# Redesigning a nanobody against precorrin-2 dehydrogenase

Our target was precorrin-2 dehydrogenase from Prevotellaceae: MEYLPISIRISDARILIVGGGKVATHKAQILHRFTDKATVIAKEISDEIKALPFTTIERPFREKDLDGINLLFVVTGDHELNHQIKDLASKRGILTSVCDDPAACDFISPAIYRQDNLTIAVGSDSRDVKRSIRVRNRIQQAIENGELDIE

Our starting nanobody, numbered sequentially along the chain, was: QVQLQESGGGSVQAGGSLKLSCAASGRNLSNYDMGWFRQAPGQDREFVATIYWSGVTEYADSVKGRFTISRDNAKNTGYLQMNSLKPEDTAVYYCAANRNGDLTDPDEVVYWGQGTQVTVSS

Modelled complex:
């Protein structure tokens, strides 16, 4: 699959995470570096997510939860439910990432290094995620150790 | 150069306690996630605990309730208080840091310490 690298403005975006376990926790922690505004919906939501400034709603997902959503992360432990939520989101034109189903993702997360307003993103079209992470780590180390000048 | 140096490892009897320290140098890591991994002989390096830049903590299920991660940003130092130690906790413990990734995944670690041995005898 082919991917075009872009930056999406999120200042006024309505972001939804469906899921409350370990994968959802890690997605929420990463998202929190970029925004304090998101909603998390799941039957059970980890204490780690509840410690974030996000809105948490502990109940099963409902189709109406997609109303007004611009960006969606589907990260439940139930593959069939994830597929159902993706189908509903697609009918609404919502950009959706689906845990454990790369073919269902409308977007992928690159390996990111961010310093102030500078973002360096390393992607491999989801074909070699470990390589993307290794390259990002090497770039970050070179910058932070003064071996690569980015000023 | 960014460097992480662990200290506080050693030998202790089961039920005992140890406190590990991780001193960072070369850069202030207050905006980084800091964490601990461990590796027993013949095993993969496994996640133990992380403290996120926000102060939120996360623990592996095997250590939850017994270990406490903390940090002192003024000293650029992270800590792991290990209580109620078991022989299964015997491993080399590694301090870890990253800023922009999932610090529960060892592939996401940017800076590793050299490791400190913890041995728990029966």
């Amino acid at each position: 699959m082919e991917y075009l690298p872009i930056s999406i403005r999120i200042s006024d975006a309505r972001i939804l995470i469906v899921g409350g376990g370990k994968v959802a926790t890690h997605k929420a922690q990463i998202l929190h570096r970029f925004t304090d505004k998101a909603t998390v919906i799941a039957k059970e939501i980890s204490d780690e997510i509840k410690a974030l400034p996000f809105t948490t709603i502990e109940r099963p997902f409902r189709e109406k939860d997609l109303d007004g959503i611009n960006l969606l992360f589907v990260v439940t432990g139930d593959h069939e439910l994830n597929h159902q939520i993706k189908d509903l989101a697609s009918k609404r034109g919502i950009l959706t990432s689906v845990c454990d189903d790369p073919a269902a993702c409308d977007f992928i997360s690159p390996a990111i290094y961010r310093q102030d307003n500078l973002t360096i993103a390393v992607g491999s079209d989801s074909r070699d995620v470990k390589r993307s992470i290794r390259v990002r780590n090497r770039i970050q180390q070179a910058i932070e150790n003064g071996e690569l000048d980015i000023e | 150069q960014v460097q992480l140096q662990e200290s506080g490892g050693g030998s202790v009897q089961a039920g005992g306690s140890l406190k590990l320290s991780c001193a960072a140098s070369g850069r202030n890591l207050s905006n980084y996630d800091m964490g601990w991994f461990r590796q027993a002989p013949g095993q993969d390096r496994e996640f133990v605990a992380t403290i996120y830049w926000s102060g939120v903590t996360e623990y592996a299920d095997s250590v939850k309730g017994r270990f406490t991660i903390s940090r002192d940003n003024a000293k650029n130092t992270g800590y792991l208080q290990m209580n109620s130690l078991k022989p299964e906790d015997t491993a080399v413990y590694y301090c870890a840091a990253n800023r922009n990734g999932d610090l529960t995944d060892p592939d996401e670690v940017v800076y590793w310490g050299q490791g400190t041995q913890v041995t728990v005898s029966s």

Every structure here, and every gain, loss or tie, was a computational estimate rather than a measurement.

## CDR2 and CDR3

We began with V to P at position 56 and Y to G at position 111, which were predicted to reduce affinity sharply compared with the start. V56 in CDR2 had rested against target E48, while Y111 in CDR3 had touched target Q141 and hydrogen-bonded to E144. The variant could not be placed reliably, and we couldn't tell which substitution was responsible. The start remained the running best.

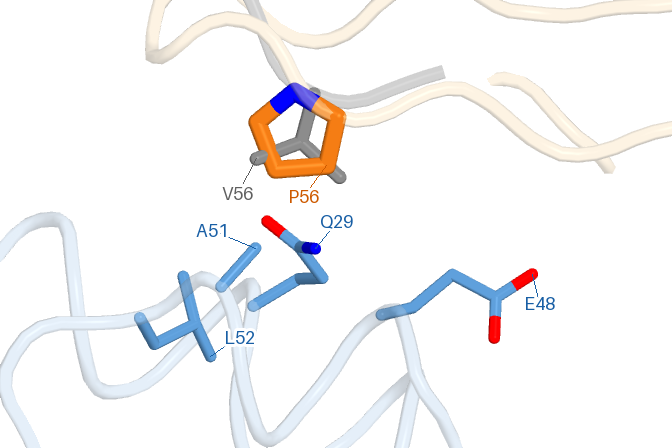
V to P at position 56, old side chain gray and new orange, with target Q29, E48, A51 and L52 in blue. Dashes in these pictures mark polar contacts in a single prediction; a bond that most other predictions lack is treated as absent in the text.

Next came D to N at position 102, a variant predicted to bind more avidly than the running best, which it replaced. Both side chains touched and hydrogen-bonded to target H26, so that contact apparently needed no negative charge. Binder E58 also gained a contact with target E48.

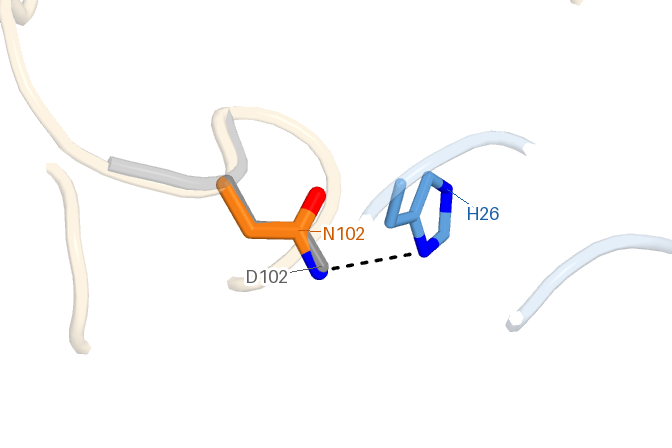
D to N at position 102, beside target H26.

Then we tried E to S at position 58. Neither the variant nor the running best was the better predicted binder, so E58 stayed. Serine traded a hydrogen bond to target H26 for one to E48, perhaps a roughly even exchange, and binder T104 stopped leaning on that histidine.

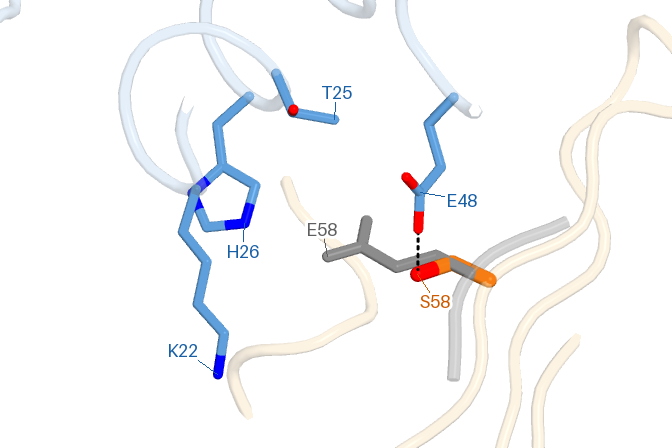
E to S at position 58, with target H26 and E48.

Step four combined R to Q at position 27, D to K at 107, E to K at 108 and V to L at 110. These were predicted to reduce affinity greatly, and we dropped them. No dependable complex emerged. Binder E108 had formed a salt bridge with target R136, so lysines near that residue and target K130 may have been repelled, though no substitution was isolated.

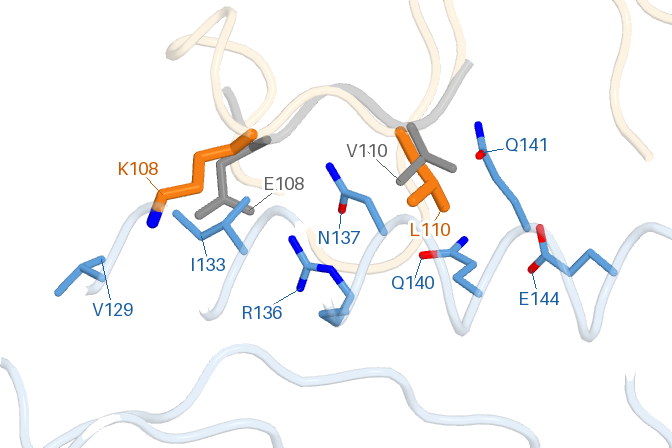
V to L at position 110 and E to K at 108, overlaid on the earlier pose, with target I133, R136, N137 and Q141.

Step five brought Y to H at position 52, E to D at 58, N to T at 102 and Y to E at 111. This variant was expected to bind far less avidly than the running best, and was discarded. The old residues had reached target H26, Q29, E48, Q141 and E144. Without a trustworthy structure, we couldn't say which contact mattered.

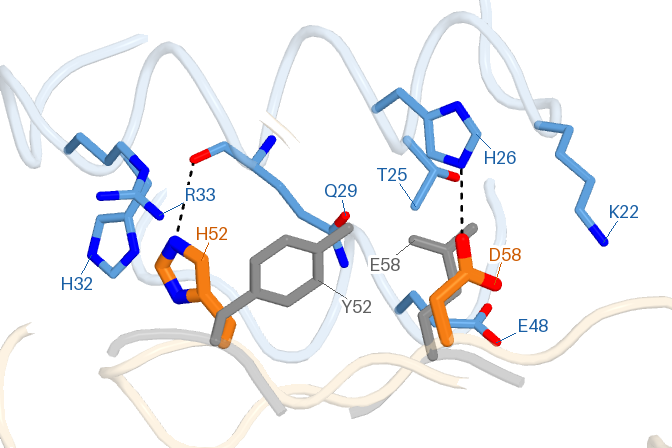
E to D at position 58 and Y to H at 52, with target H26, Q29 and E48.

## Around target R33, H26 and R136

We then made N to D at position 31 and R to K at 99. Of the two designs, the better predicted binder was the variant, our new running best. Both positions kept their backbone hydrogen bonds to target R33, but the close approach of like charges between binder R99 and that arginine disappeared. Less repulsion, the added acid nearby, or both may have helped.

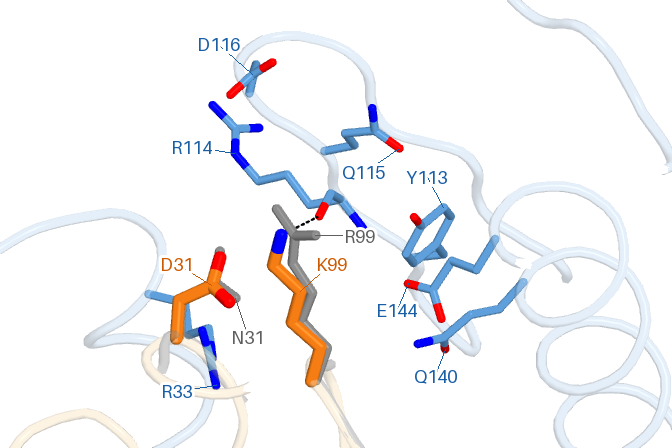
R to K at position 99 and N to D at 31, with target R33 and R114.

T to I at position 104, in CDR3, was predicted to preserve affinity, and we kept threonine. Isoleucine still lay against target H26 but couldn't hydrogen-bond to it, suggesting that this bond contributed little.

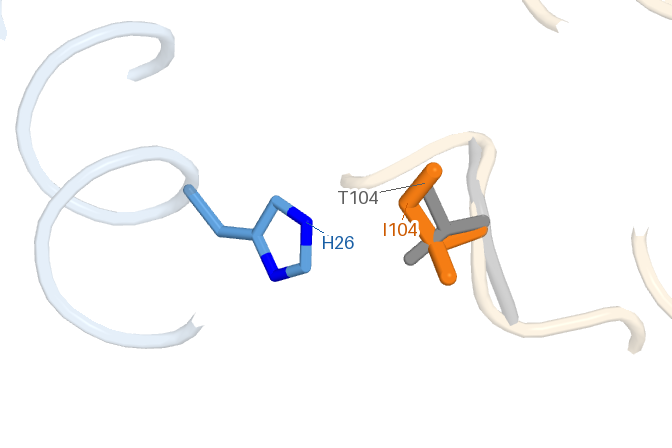
T to I at position 104, beside target H26.

Step eight made E to L at position 58, K to R at 99, D to E at 107 and E to D at 108. The variant was predicted to bind less avidly than the running best, so we set it aside. The swapped acids kept their salt bridges to target K130 and R136. However, R99 again brought positive charge close to target R33, and binder positions 58 and 102 lost their hydrogen bonds to target H26. Either effect could have hurt.

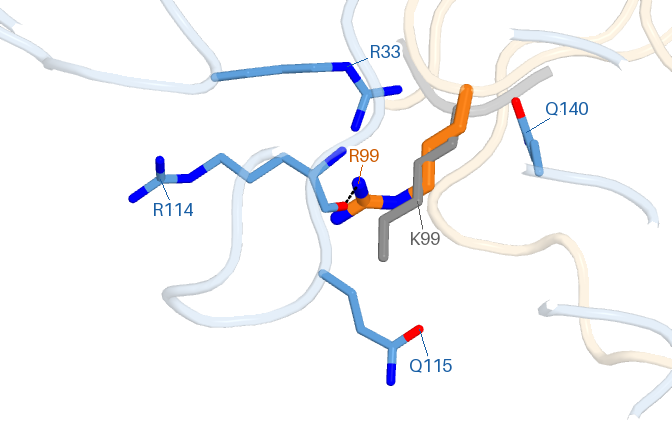
K to R at position 99, with target R33 and R114.

What about G to D at position 55 with E to Q at 108? Neither design came out ahead in predicted binding, so the running best stood. Position 55 made no lasting target contact either way. Q108 stayed against target I133 and replaced the salt bridge to R136 with a hydrogen bond, so a neutral polar partner seemed sufficient.

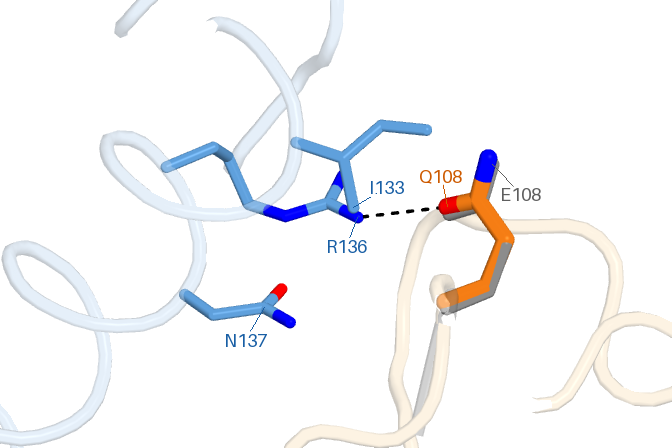
E to Q at position 108, with target I133, R136 and N137.

## CDR2 and the target helices

W to S at position 53, compared with the running best, was predicted to reduce affinity severely, and we kept tryptophan. Its broad ring had lain against target H32 and R33, while serine held no steady contact. Binder D31, K99 and N100 each lost an interaction too, suggesting that the ring helped seat the other loops.

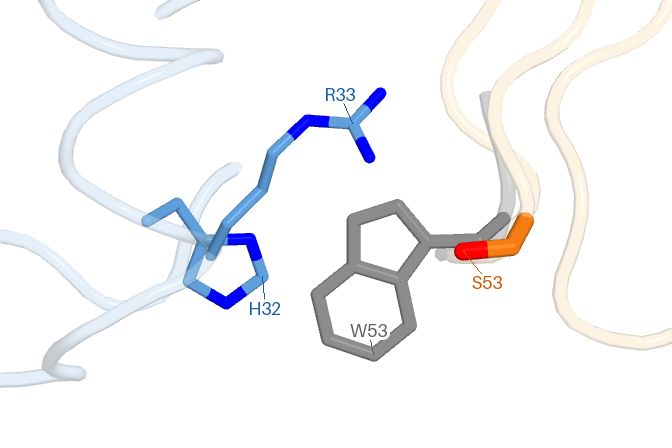
W to S at position 53, with target H32 and R33.

Step eleven combined Y to K at position 52, V to I at 56, D to F at 107 and Y to H at 111. This variant was predicted to bind less avidly than the running best, and wasn't kept. K52 still touched target Q29, I56 shifted toward target L52, and H111 retained the hydrogen bond to target E144. F107 gave up the salt bridge to target K130 and a backbone hydrogen bond to N137. That was a plausible cost, although contacts also shifted at binder K99 and N100.

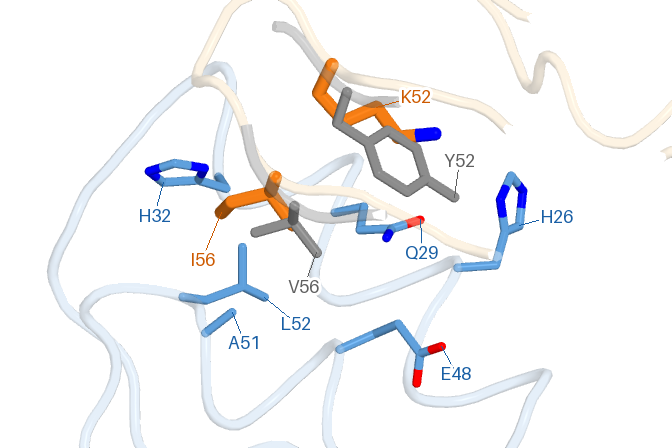
V to I at position 56 and Y to K at 52, with target Q29, A51 and L52.

## CDR3 and its neighboring loops

Next were D to T at position 33 and N to H at 100. The better predicted binder was the running best, which stayed. Binder D33 had formed a salt bridge with target R33, which threonine only grazed. H100 still lay along target I112, Y113 and R114 but lost hydrogen bonds to R114 and R136. We couldn't separate those costs.

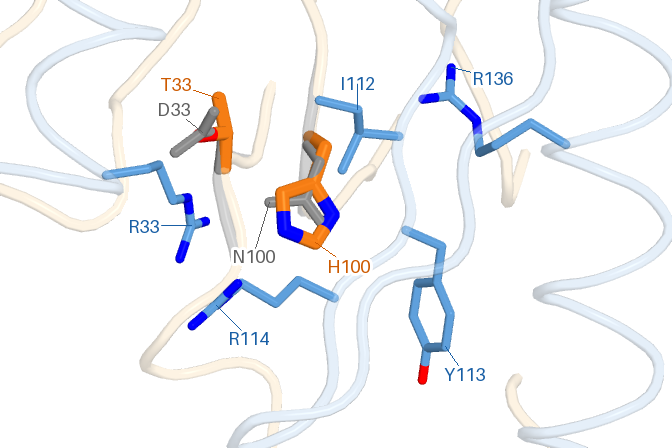
N to H at position 100 and D to T at 33, with target R33, I112, R114 and R136.

Step thirteen made D to N at position 31, N to L at 98, N to F at 100 and V to A at 109. Together they were predicted to preserve affinity, leaving the running best in place. F100 additionally reached target R33 and F34, L98 only brushed the target, and positions 31 and 109 kept their backbone hydrogen bonds. Elsewhere, binder R27 gained a salt bridge and binder E108 lost one, so gains and losses may have cancelled.

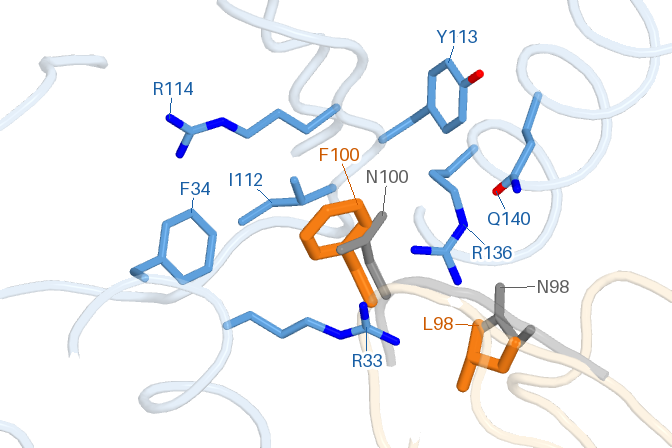
N to F at position 100 and N to L at 98, with target R33, F34, I112 and R136.

With W to G at position 53 and V to I at 110, the variant was expected to bind far less avidly than the running best, and we dropped it. It found no convincing position on the target. V110 had nestled against target N137, Q140 and Q141, but given the serine result, removing the tryptophan was probably explanation enough.

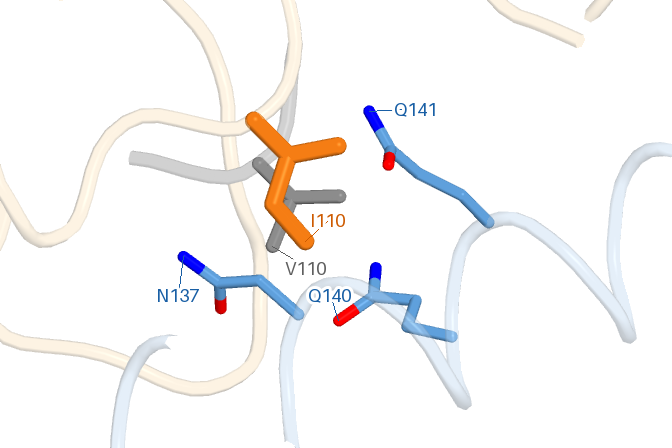
V to I at position 110, with target N137, Q140 and Q141.

Step fifteen brought L to F at position 29, G to D at 55, N to L at 100 and E to Q at 108. The better predicted binder was the variant, which became the running best. L100 left target Y113 and R114 for I30, R33 and F34, keeping I112 and the backbone hydrogen bond to R136. The substitutions at 55 and 108 had been neutral together, and position 29 made no steady target contact. That pointed to leucine suiting this largely hydrophobic patch, though F29 might have helped indirectly.

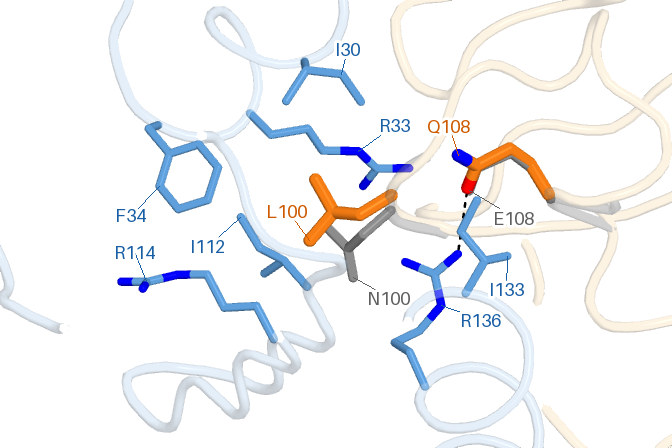
N to L at position 100 and E to Q at 108, with target I30, F34, I112 and R136.

D to Q at position 31 and V to I at 109 were predicted to reduce affinity, and weren't kept. Their backbone hydrogen bonds, to target R33 and N137 respectively, survived, so the contacts didn't explain the decline.

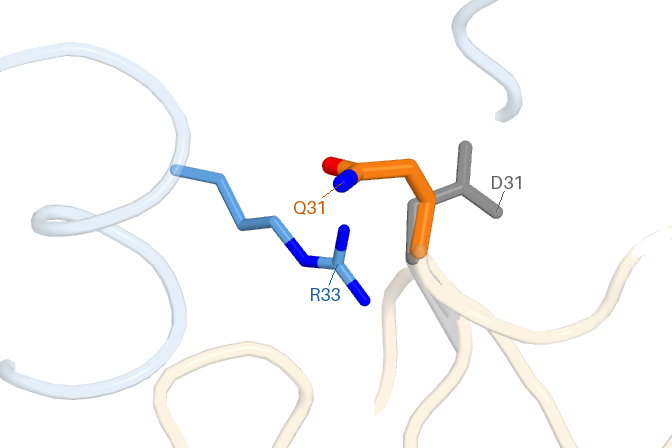
D to Q at position 31, beside target R33.

## The whole interface

The overall best came from step fifteen and was predicted to bind far better than the start. It carried F29, D31, D55, K99, L100, N102 and Q108: QVQLQESGGGSVQAGGSLKLSCAASGRNFSDYDMGWFRQAPGQDREFVATIYWSDVTEYADSVKGRFTISRDNAKNTGYLQMNSLKPEDTAVYYCAANKLGNLTDPDQVVYWGQGTQVTVSS

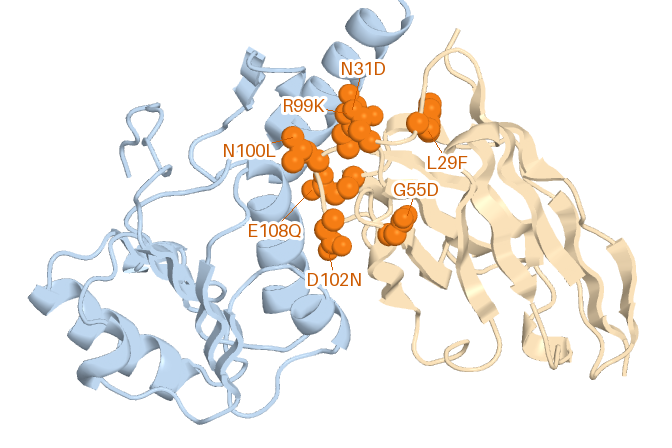
The final complex, target pale blue and binder pale orange, with side chains that differ from the start as orange spheres.

So what did this target want? The predictions most clearly favored tryptophan at binder position 53, against target H32 and R33, and a neutral amide over an acid at 102, beside target H26. Each was tested alone.

On the less direct evidence of combined substitutions, they favored acids at binder positions 31 and 33 and lysine at 99, all around target R33. They also favored leucine at 100 for target I30, F34 and I112, an acid at 107 for target K130, and an acid or amide at 108 for target R136. Binder V110 and Y111, against target Q141, stayed throughout, though neither was tested alone.

The predictions argued against arginine at 99, lysines at 107 and 108 and, above all, a small side chain at 53.